An antibody Fv against a cytoplasmic protein

The starting design was an antibody Fv that sat across a mostly helical face of its target, a cytoplasmic protein or possibly one domain of it.

Target: MFDAKIIKEAVNQTMPFGKYAGRKLLHLPEPYLVWFHQKGFPSGKLGEQLALMYEVKLNGLESMLAPLLDDQEKLINQYEK

Starting design: VH: QVQLQESGPGLVKPSETLSLTCTVSGFSLRGSFLHWVRQAPGKGLEWLGVIFPPEITRYNTPFTSRLTISVDTSKNQFSLKLSSVTAADTAVYYCARLHARDGDHWGQGTLVTVSS VL: EIVLTQSPDFQSVTPKEKVTITCRASQSVGKRLHWYQQKPDQSPKLLIKHASILESGIPSRFSGSGSGTDFTLTINSLEAEDAATYYCQQRLGNSFTFGQGTKLEIK

Predicted starting complex, target first:
């Protein structure tokens, strides 16, 4: 079940292993996500999150989800003052 | 089975609002990127916009002032409203789920004619 | 605003021949370029995703190549059923733009 909390969690999740460990999933390089698609995404929650980021990246829709990034809150707070 | 079906009036008068509904089955609207695309008779495809439910939207630049895309998850529907139409808005309108892993799924399309 | 220009606009082709359709983007789209086939009175059908990845169920005679601004769709041995209009589409940023289309007819 996708709700706003689950999507925000996926966007802010960091990669737990591999070449890009520590990088937020939304910022993983497109070729890396394409590689996962070809090899198969991991099972479980991380795999579902990576599959969502694959869809976002290949459809060019990163900017739709960027406002959900936690560091986006600093910029928003500047405007709201 | 993933299915999308457009519905709405086939004839709209100039200056009025074009309103279409896409009814879906076989997938959850939540977690989907849901698109509207149109094609004027004899012309190419034109992307109108996308919604990621419940309310995250992006619209093609020429349409930002006239276009609204919305979703009603309880009815398995998403909708398009295009205000202030002219003859240039005459087209076949498609709803679509553009999904790289599972492939694209398109409605059959519905012709909307803008005429006095 | 990214403009996609296809070439040629129209081509009449004999079965079994090789067909090449090009798409040029006004700025780099990386590999975020897709190819669609549309037959008369039908919805568009995805052929090639991400410049070169063949969509499931699409015959292997179709292939795509390129990156950045210059892309090619190739049909290696044309079949009669391939008569259609072909569109490239970019999916970069907040908009999806289609090329103007290439109409392919069978002699």
């Amino acid at each position: 079940m996708f709700d706003a909390k689950i999507i925000k969690e996926a966007v802010n999740q960091t990669m737990p292993f591999g070449k890009y460990a520590g990088r937020k999933l939304l910022h993983l390089p497109e070729p890396y996500l394409v590689w996962f698609h070809q090899k198969g995404f991991p099972s479980g929650k991380l795999g579902e999150q990576l599959a969502l980021m694959y869809e976002v990246k290949l459809n060019g829709l990163e900017s739709m989800l960027a406002p959900l990034l936690d560091d986006q809150e600093k910029l928003i707070n500047q405007y709201e003052k | 089975q993933v299915q999308l079906q457009e519905s709405g009036p086939g004839l709209v008068k100039p200056s009025e609002t074009l309103s279409l509904t896409c009814t879906v089955s076989g997938f959850s609207l939540r977690g989907s990127f849901l698109h509207w695309v149109r094609q004027a008779p004899g012309k190419g495809l034109e992307w109108l916009g996308v919604i990621f439910p419940p309310e995250i939207t992006r619209y093609n630049t020429p349409f930002t002032s006239r276009l609204t895309i919305s979703v009603d998850t309880s009815k398995n529907q998403f909708s398009l409203k295009l205000s202030s139409v002219t003859a240039a808005d005459t087209a076949v309108y498609y709803c679509a789920r553009l999904h790289a892993r599972d492939g694209d799924h398109w409605g059959q399309g519905t012709l909307v004619t803008v005429s006095s | 605003e990214i403009v996609l220009t296809q070439s040629p606009d129209f081509q009449s082709v004999t079965p079994k021949e090789k067909v090449t359709i090009t798409c040029r983007a006004s700025q780099s789209v990386g590999k975020r370029l897709h190819w669609y086939q549309q037959k008369p009175d039908q919805s568009p059908k995805l052929l090639i995703k991400h410049a070169s990845i063949l969509e499931s169920g699409i015959p292997s005679r179709f292939s795509g190549s390129g990156s950045g601004t210059d892309f090619t769709l190739t049909i290696n041995s044309l079949e009669a059923e391939d008569a259609a209009t072909y569109y490239c589409q970019q999916r970069l940023g907040n908009s999806f733009t289609f090329g103007q289309g290439t109409k392919l007819e069978i002699k």

Binder residues are marked HC (heavy chain) or LC (light chain), unmarked residues belong to the target, and numbering is sequential along each chain. All structures and outcomes were computed rather than measured, so every statement about binding is a prediction.

The first two heavy-chain loops covered hydrophobic Phe2, Ile7, Val56, Leu61 and Met64. The third lay against Tyr54 and hydrogen-bonded to Glu55, while the light chain met Glu30 and the stretch from Lys57 to Glu62.

1. The first design combined HC Thr57Leu and HC Ala100Asn. The threonine had grazed Met64, and the alanine had rested against Tyr54 and Leu58, its backbone hydrogen-bonded to Glu55. The pair was predicted to bind more weakly. Asparagine kept alanine's contacts and leucine made no lasting ones, leaving the cause unclear.

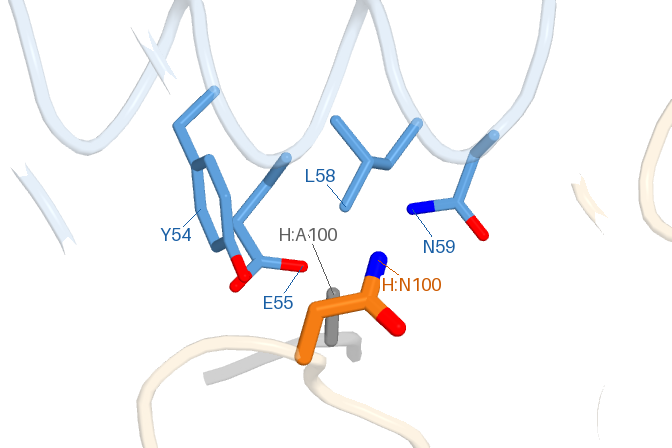
HC Ala100Asn, with the old side chain gray, the new one orange, and target residues including Tyr54, Glu55 and Leu58 blue. These views use one predicted model apiece and draw its polar contacts as dashes; the discussion ignores those that don't recur across predictions.

2. HC Ala100Lys replaced the same alanine, while LC Arg32Glu removed an arginine that formed salt bridges with Glu30 and Glu62 and bonded to the Lys57 backbone. Predicted binding was far weaker. The complex could not be modelled reliably, so crowding by lysine and repulsion between glutamates were only possible explanations.

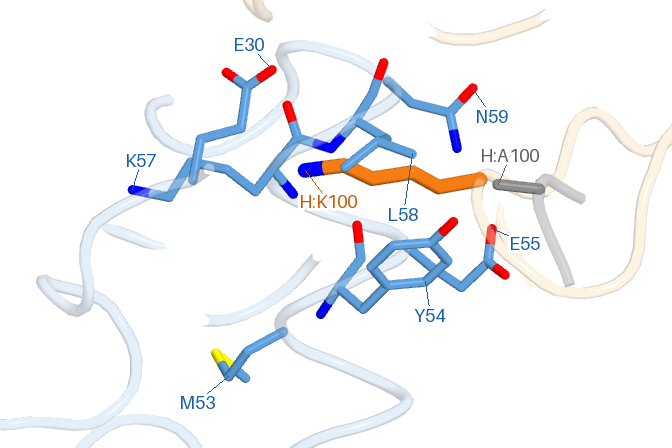
HC Ala100Lys, laid onto the earlier design's pose, near Tyr54, Glu55 and Leu58.

3. HC Gly31Tyr added a ring where glycine had only brushed Phe2. This design was predicted to bind about as tightly as the start. Tyrosine reached Ile6, and HC Pro53 and HC Thr73 met Phe2, but these contacts may have been too peripheral to matter.

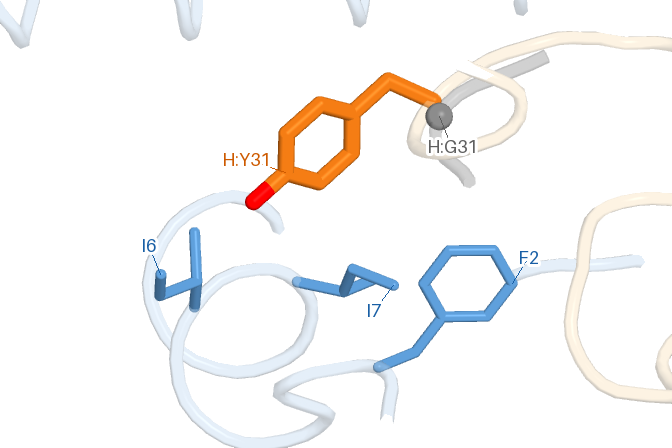
HC Gly31Tyr beside Phe2, Ile6 and Ile7.

4. HC Phe52Val shrank a side chain that had leaned on Ile7. Predicted binding hardly changed. Valine only skimmed Ile7, Leu61 and Met64, suggesting that the aromatic ring was dispensable.

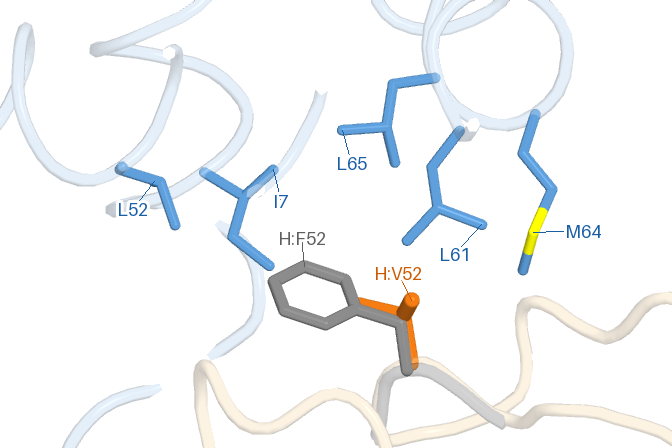
HC Phe52Val near Ile7, Leu61 and Met64.

5. LC Arg32Gln neutralized the partner of Glu30 and Glu62. The design was expected to bind much as before. Glutamine lost the salt bridges but kept the Lys57 backbone bond and touched Leu58. That contact, with relief of repulsion from Lys57, may have offset the loss.

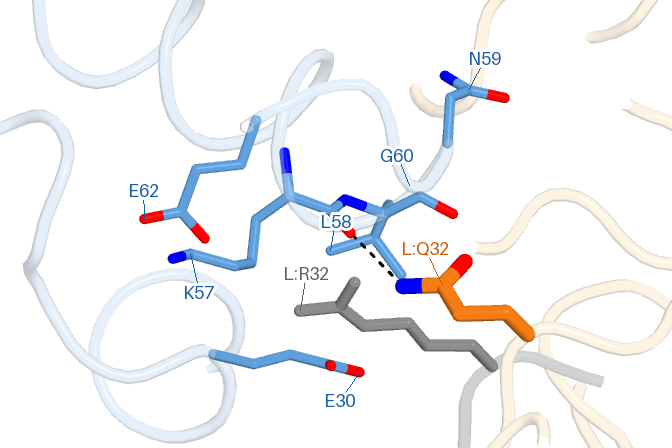
LC Arg32Gln with Glu30, Lys57, Leu58 and Glu62.

6. HC Ala100Lys was tested alone, replacing the methyl group beside Tyr54 and Leu58. It was predicted to bind far more weakly, again with no dependable placement on the target. Lysine was thus sufficient for a large loss without the light-chain substitution of design 2, perhaps because a long, charged side chain suited this hydrophobic spot poorly.

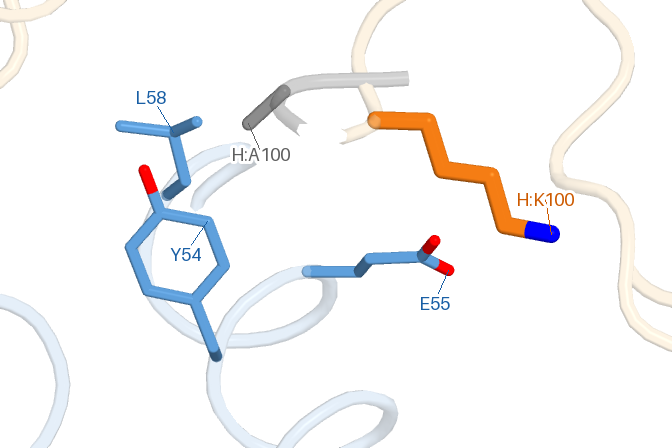
HC Ala100Lys with Tyr54, Glu55 and Leu58.

7. HC Arg101Met replaced an arginine that lay along His37, Phe41, Ala51 and Tyr54 and bonded through its backbone to Glu55. Modelled binding stayed level. Methionine lost that bond but retained the packing, which suggested that reach mattered more here than charge.

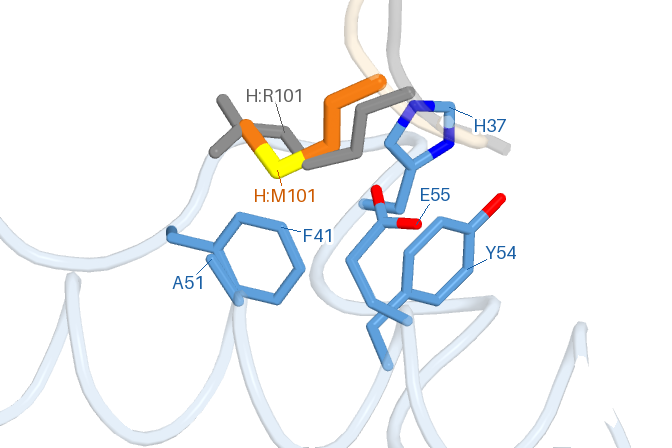
HC Arg101Met among His37, Phe41, Ala51 and Tyr54.

8. HC Phe33Tyr added a hydroxyl to the ring contacting Val56, Leu61 and Met64. Weaker binding was predicted. The ring lost Met64, the HC Ala100 and HC Arg101 backbones lost their bonds to Glu55, and LC Arg32 lost its bond to Lys57. A polar group in this greasy patch probably disturbed the surrounding fit.

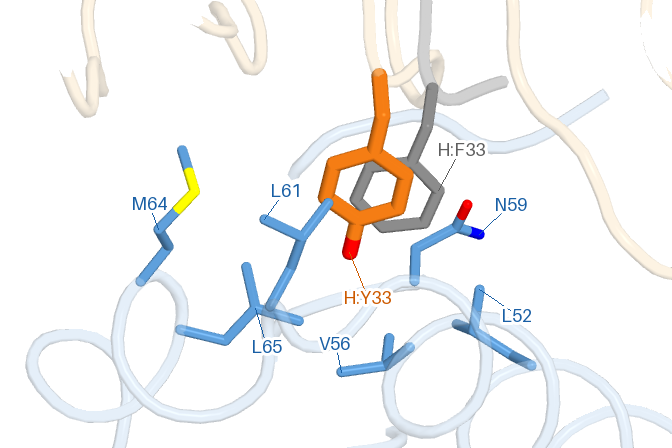
HC Phe33Tyr near Val56, Leu61 and Met64.

9. HC Phe52Leu exchanged the ring on Ile7 for a branched aliphatic side chain. Predicted to bind more tightly, this became the best design so far, and the leucine was carried forward. It kept Ile7, while HC Pro54 gained Ala4 and HC Ile56 gained Ile7 and Leu65. Leucine may have let the loop settle closer while retaining the reach that valine lacked.

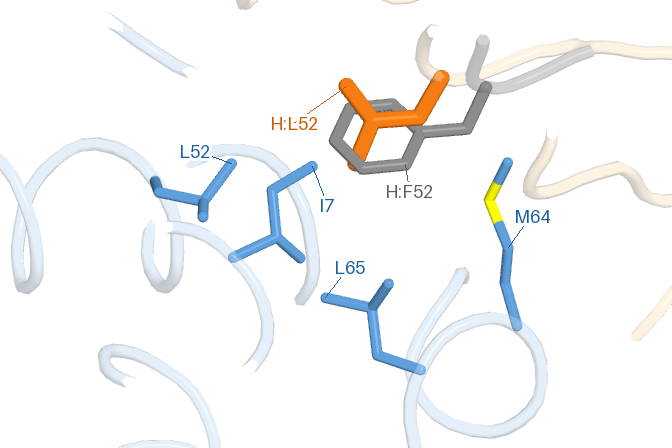
HC Phe52Leu with Ile7, Leu52, Met64 and Leu65.

10. HC Arg101Ile changed the arginine now touching His37, Phe41 and Tyr54. The result was predicted to bind more weakly than the best design so far. Isoleucine kept the Glu55 backbone bond and touched Ala51 but missed Phe41, and HC Ile56 lost its new contacts. A shorter, beta-branched side chain apparently could not span the surface as arginine and methionine had.

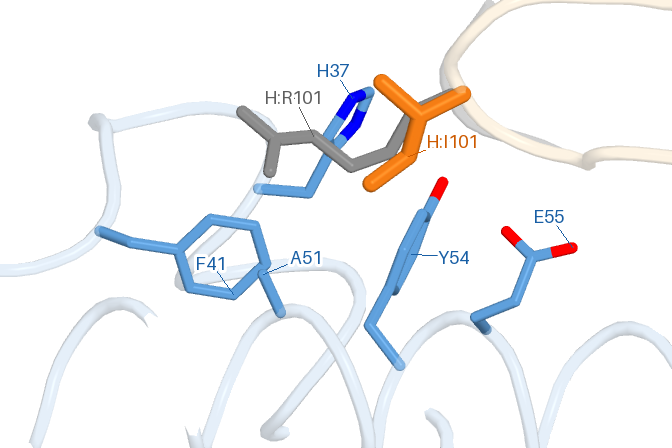
HC Arg101Ile near His37, Phe41, Ala51 and Tyr54.

11. HC Arg30Lys swapped one long, basic residue for another against Phe2. The prediction was essentially unchanged. Lysine made the same contact, so arginine's guanidinium group seemed unnecessary in this design.

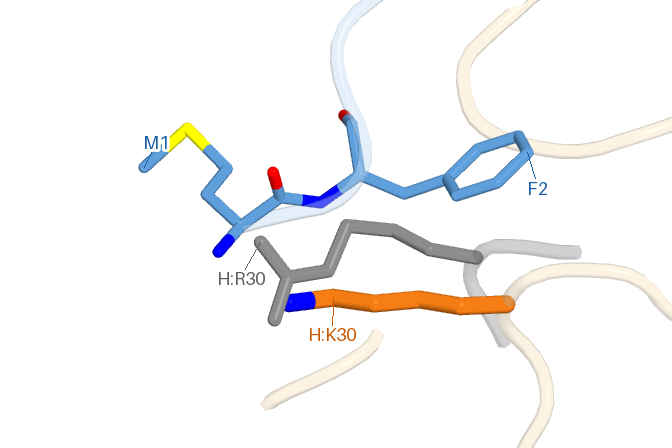
HC Arg30Lys beside Met1 and Phe2.

12. HC Arg58Leu came with LC Arg91Met. The first arginine had hydrogen-bonded to Ser63 and touched Met64, and the second had bonded to Asn59 and, backbone to backbone, Gly60. Binding was predicted to be comparable. Those bonds disappeared, leaving methionine against Asn59 and leucine loosely near Leu61 and Met64. Gains elsewhere, including a salt bridge from HC Arg97 to Glu55, may have compensated.

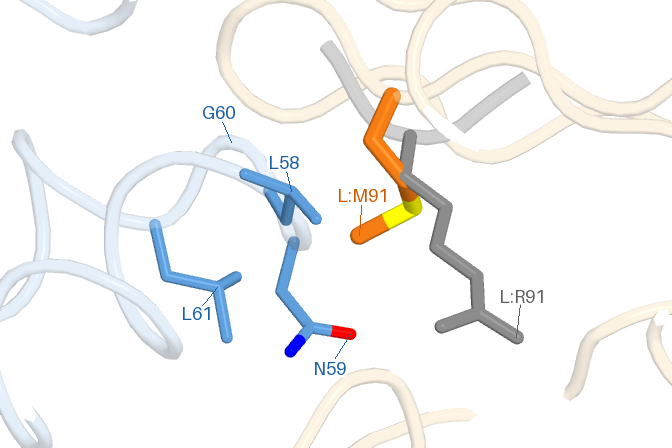
LC Arg91Met with Leu58, Asn59, Gly60 and Leu61.

13. HC Pro54Trp put a large ring in place of the proline touching Ala4. This design was predicted to bind more weakly. Tryptophan spread over Phe2, Ala4, Ile7 and Leu52, but HC Leu52 and HC Ile56 lost Ile7. It probably displaced useful packing, and removing proline may also have loosened the loop.

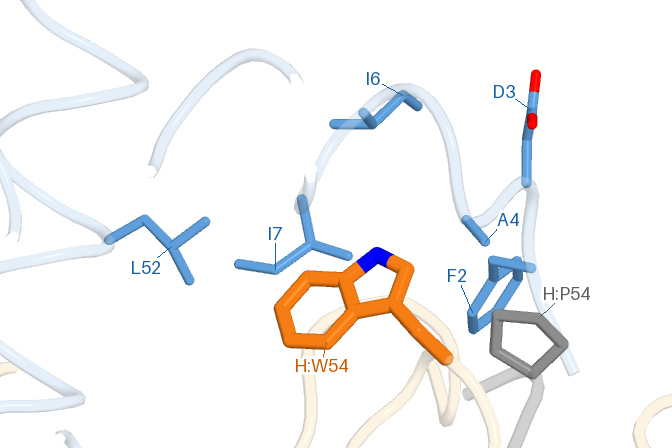
HC Pro54Trp among Phe2, Ala4, Ile7 and Leu52.

14. HC Pro53Lys and HC Arg58Ile replaced a proline in slight contact with Ile7 and the arginine on Ser63 and Met64. Far weaker binding was predicted. The Fv shifted, with lysine grazing Leu52 and isoleucine on Met64, while HC Phe33 and HC Val50 lost Met64 and HC Leu52 lost Ile7. Since design 12 had tolerated losing that arginine, the proline substitution was the likelier cause, though neither was tested alone.

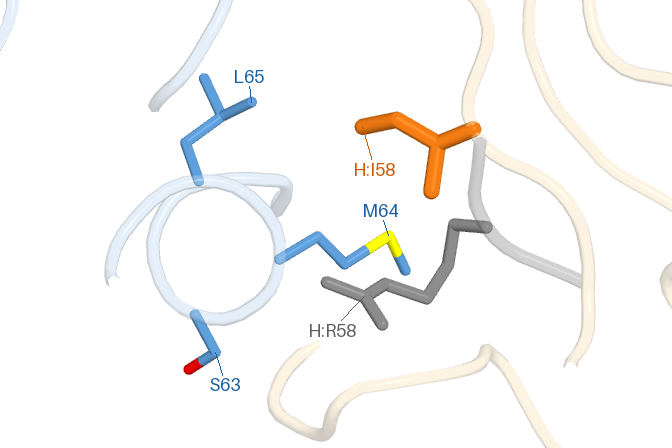
HC Arg58Ile beside Ser63, Met64 and Leu65.

15. HC Gly31Phe placed a ring at the glycine that skimmed Phe2. The design was predicted to bind more tightly, and the substitution was kept. Phenylalanine nestled among Ile6, Ile7, Glu48 and Leu52, and HC Arg30 gained a salt bridge to Glu48. Lacking a hydroxyl may have let it sit deeper than tyrosine, although tyrosine had been tested before HC Phe52Leu was present.

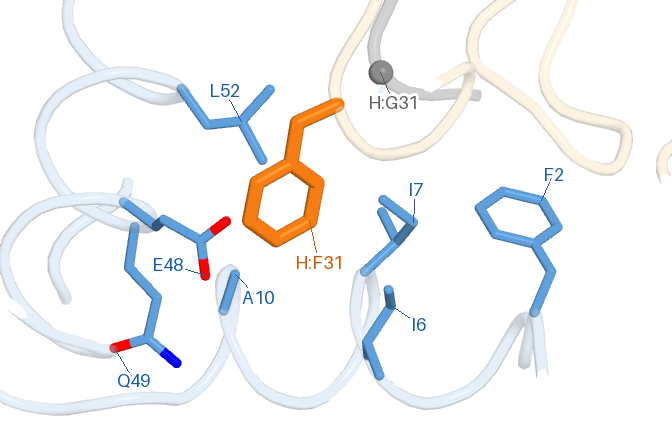
HC Gly31Phe with Ile6, Ile7, Glu48 and Leu52.

16. HC Ala100Arg lengthened the residue touching Leu58 and bonded through its backbone to Glu55. Predicted binding weakened relative to the best design so far. Arginine kept those contacts and reached Tyr54, but LC Arg32 and LC His50 lost Leu58. This suggested crowding, although size alone did not explain why lysine had cost more.

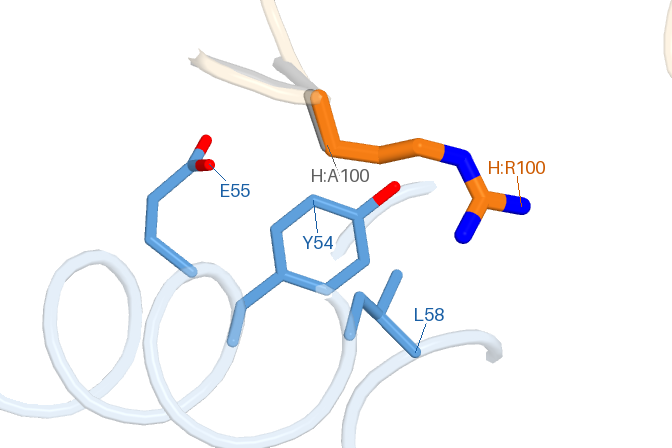
HC Ala100Arg near Tyr54, Glu55 and Leu58.

17. LC Arg32Lys was paired with LC Phe96Trp. The arginine had formed a salt bridge with Glu30, bonded to the Lys57 and Leu58 backbones and lain along Leu58 to Gly60, while the phenylalanine had touched Asn59 and Leu61. Tighter binding was predicted, and both were kept. Lysine preserved the polar contacts but lay only against Leu58. Tryptophan retained the ring's contacts and added a hydrogen bond to the Asn59 backbone, presumably through its indole NH. That bond may have helped, but neither substitution was isolated.

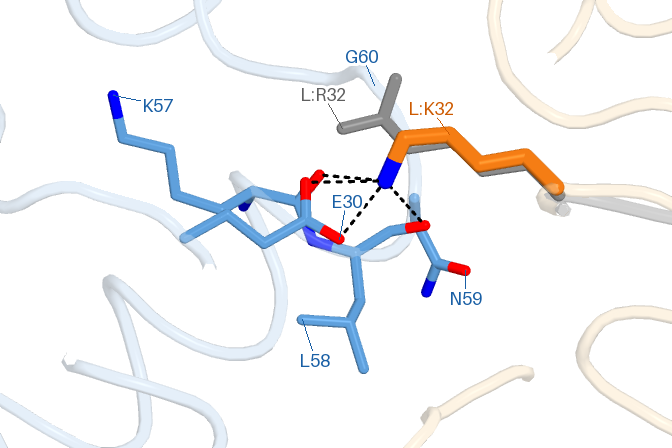
LC Arg32Lys with Glu30, Lys57, Leu58 and Asn59.

Design 17 was the best overall, carrying HC Gly31Phe, HC Phe52Leu, LC Arg32Lys and LC Phe96Trp. It was predicted to bind far more tightly than the start, and its interface was modelled with confidence.

Final design: VH: QVQLQESGPGLVKPSETLSLTCTVSGFSLRFSFLHWVRQAPGKGLEWLGVILPPEITRYNTPFTSRLTISVDTSKNQFSLKLSSVTAADTAVYYCARLHARDGDHWGQGTLVTVSS VL: EIVLTQSPDFQSVTPKEKVTITCRASQSVGKKLHWYQQKPDQSPKLLIKHASILESGIPSRFSGSGSGTDFTLTINSLEAEDAATYYCQQRLGNSWTFGQGTKLEIK

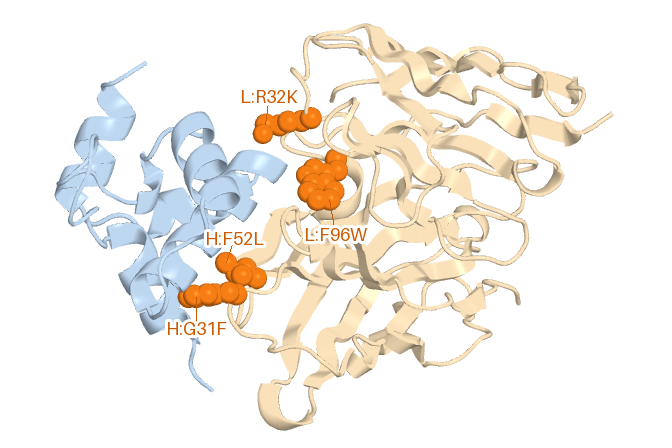
The whole final complex, with the target pale blue, the binder pale orange and side chains that differ from the start as orange spheres.

The predictions favored well-fitted hydrophobic side chains over Ile6, Ile7, Leu52, Val56, Leu61 and Met64: phenylalanine at HC 31 and HC 33, and leucine at HC 52. Around Tyr54 and Glu55, they favored a small alanine at HC 100, with its backbone bond intact, and a long, flexible side chain at HC 101 that reached Phe41. Along Lys57 to Leu61, they preferred lysine at LC 32 together with tryptophan at LC 96. Positive charge was individually dispensable at HC 101 and LC 32.

They argued against enlarging HC 100, especially to lysine, adding a hydroxyl at HC 33, or placing isoleucine at HC 101. Designs that replaced HC Pro53 or HC Pro54 were also predicted to bind more weakly, even when the new side chain touched more of the target, so added contacts should be weighed against the neighboring ones they displace.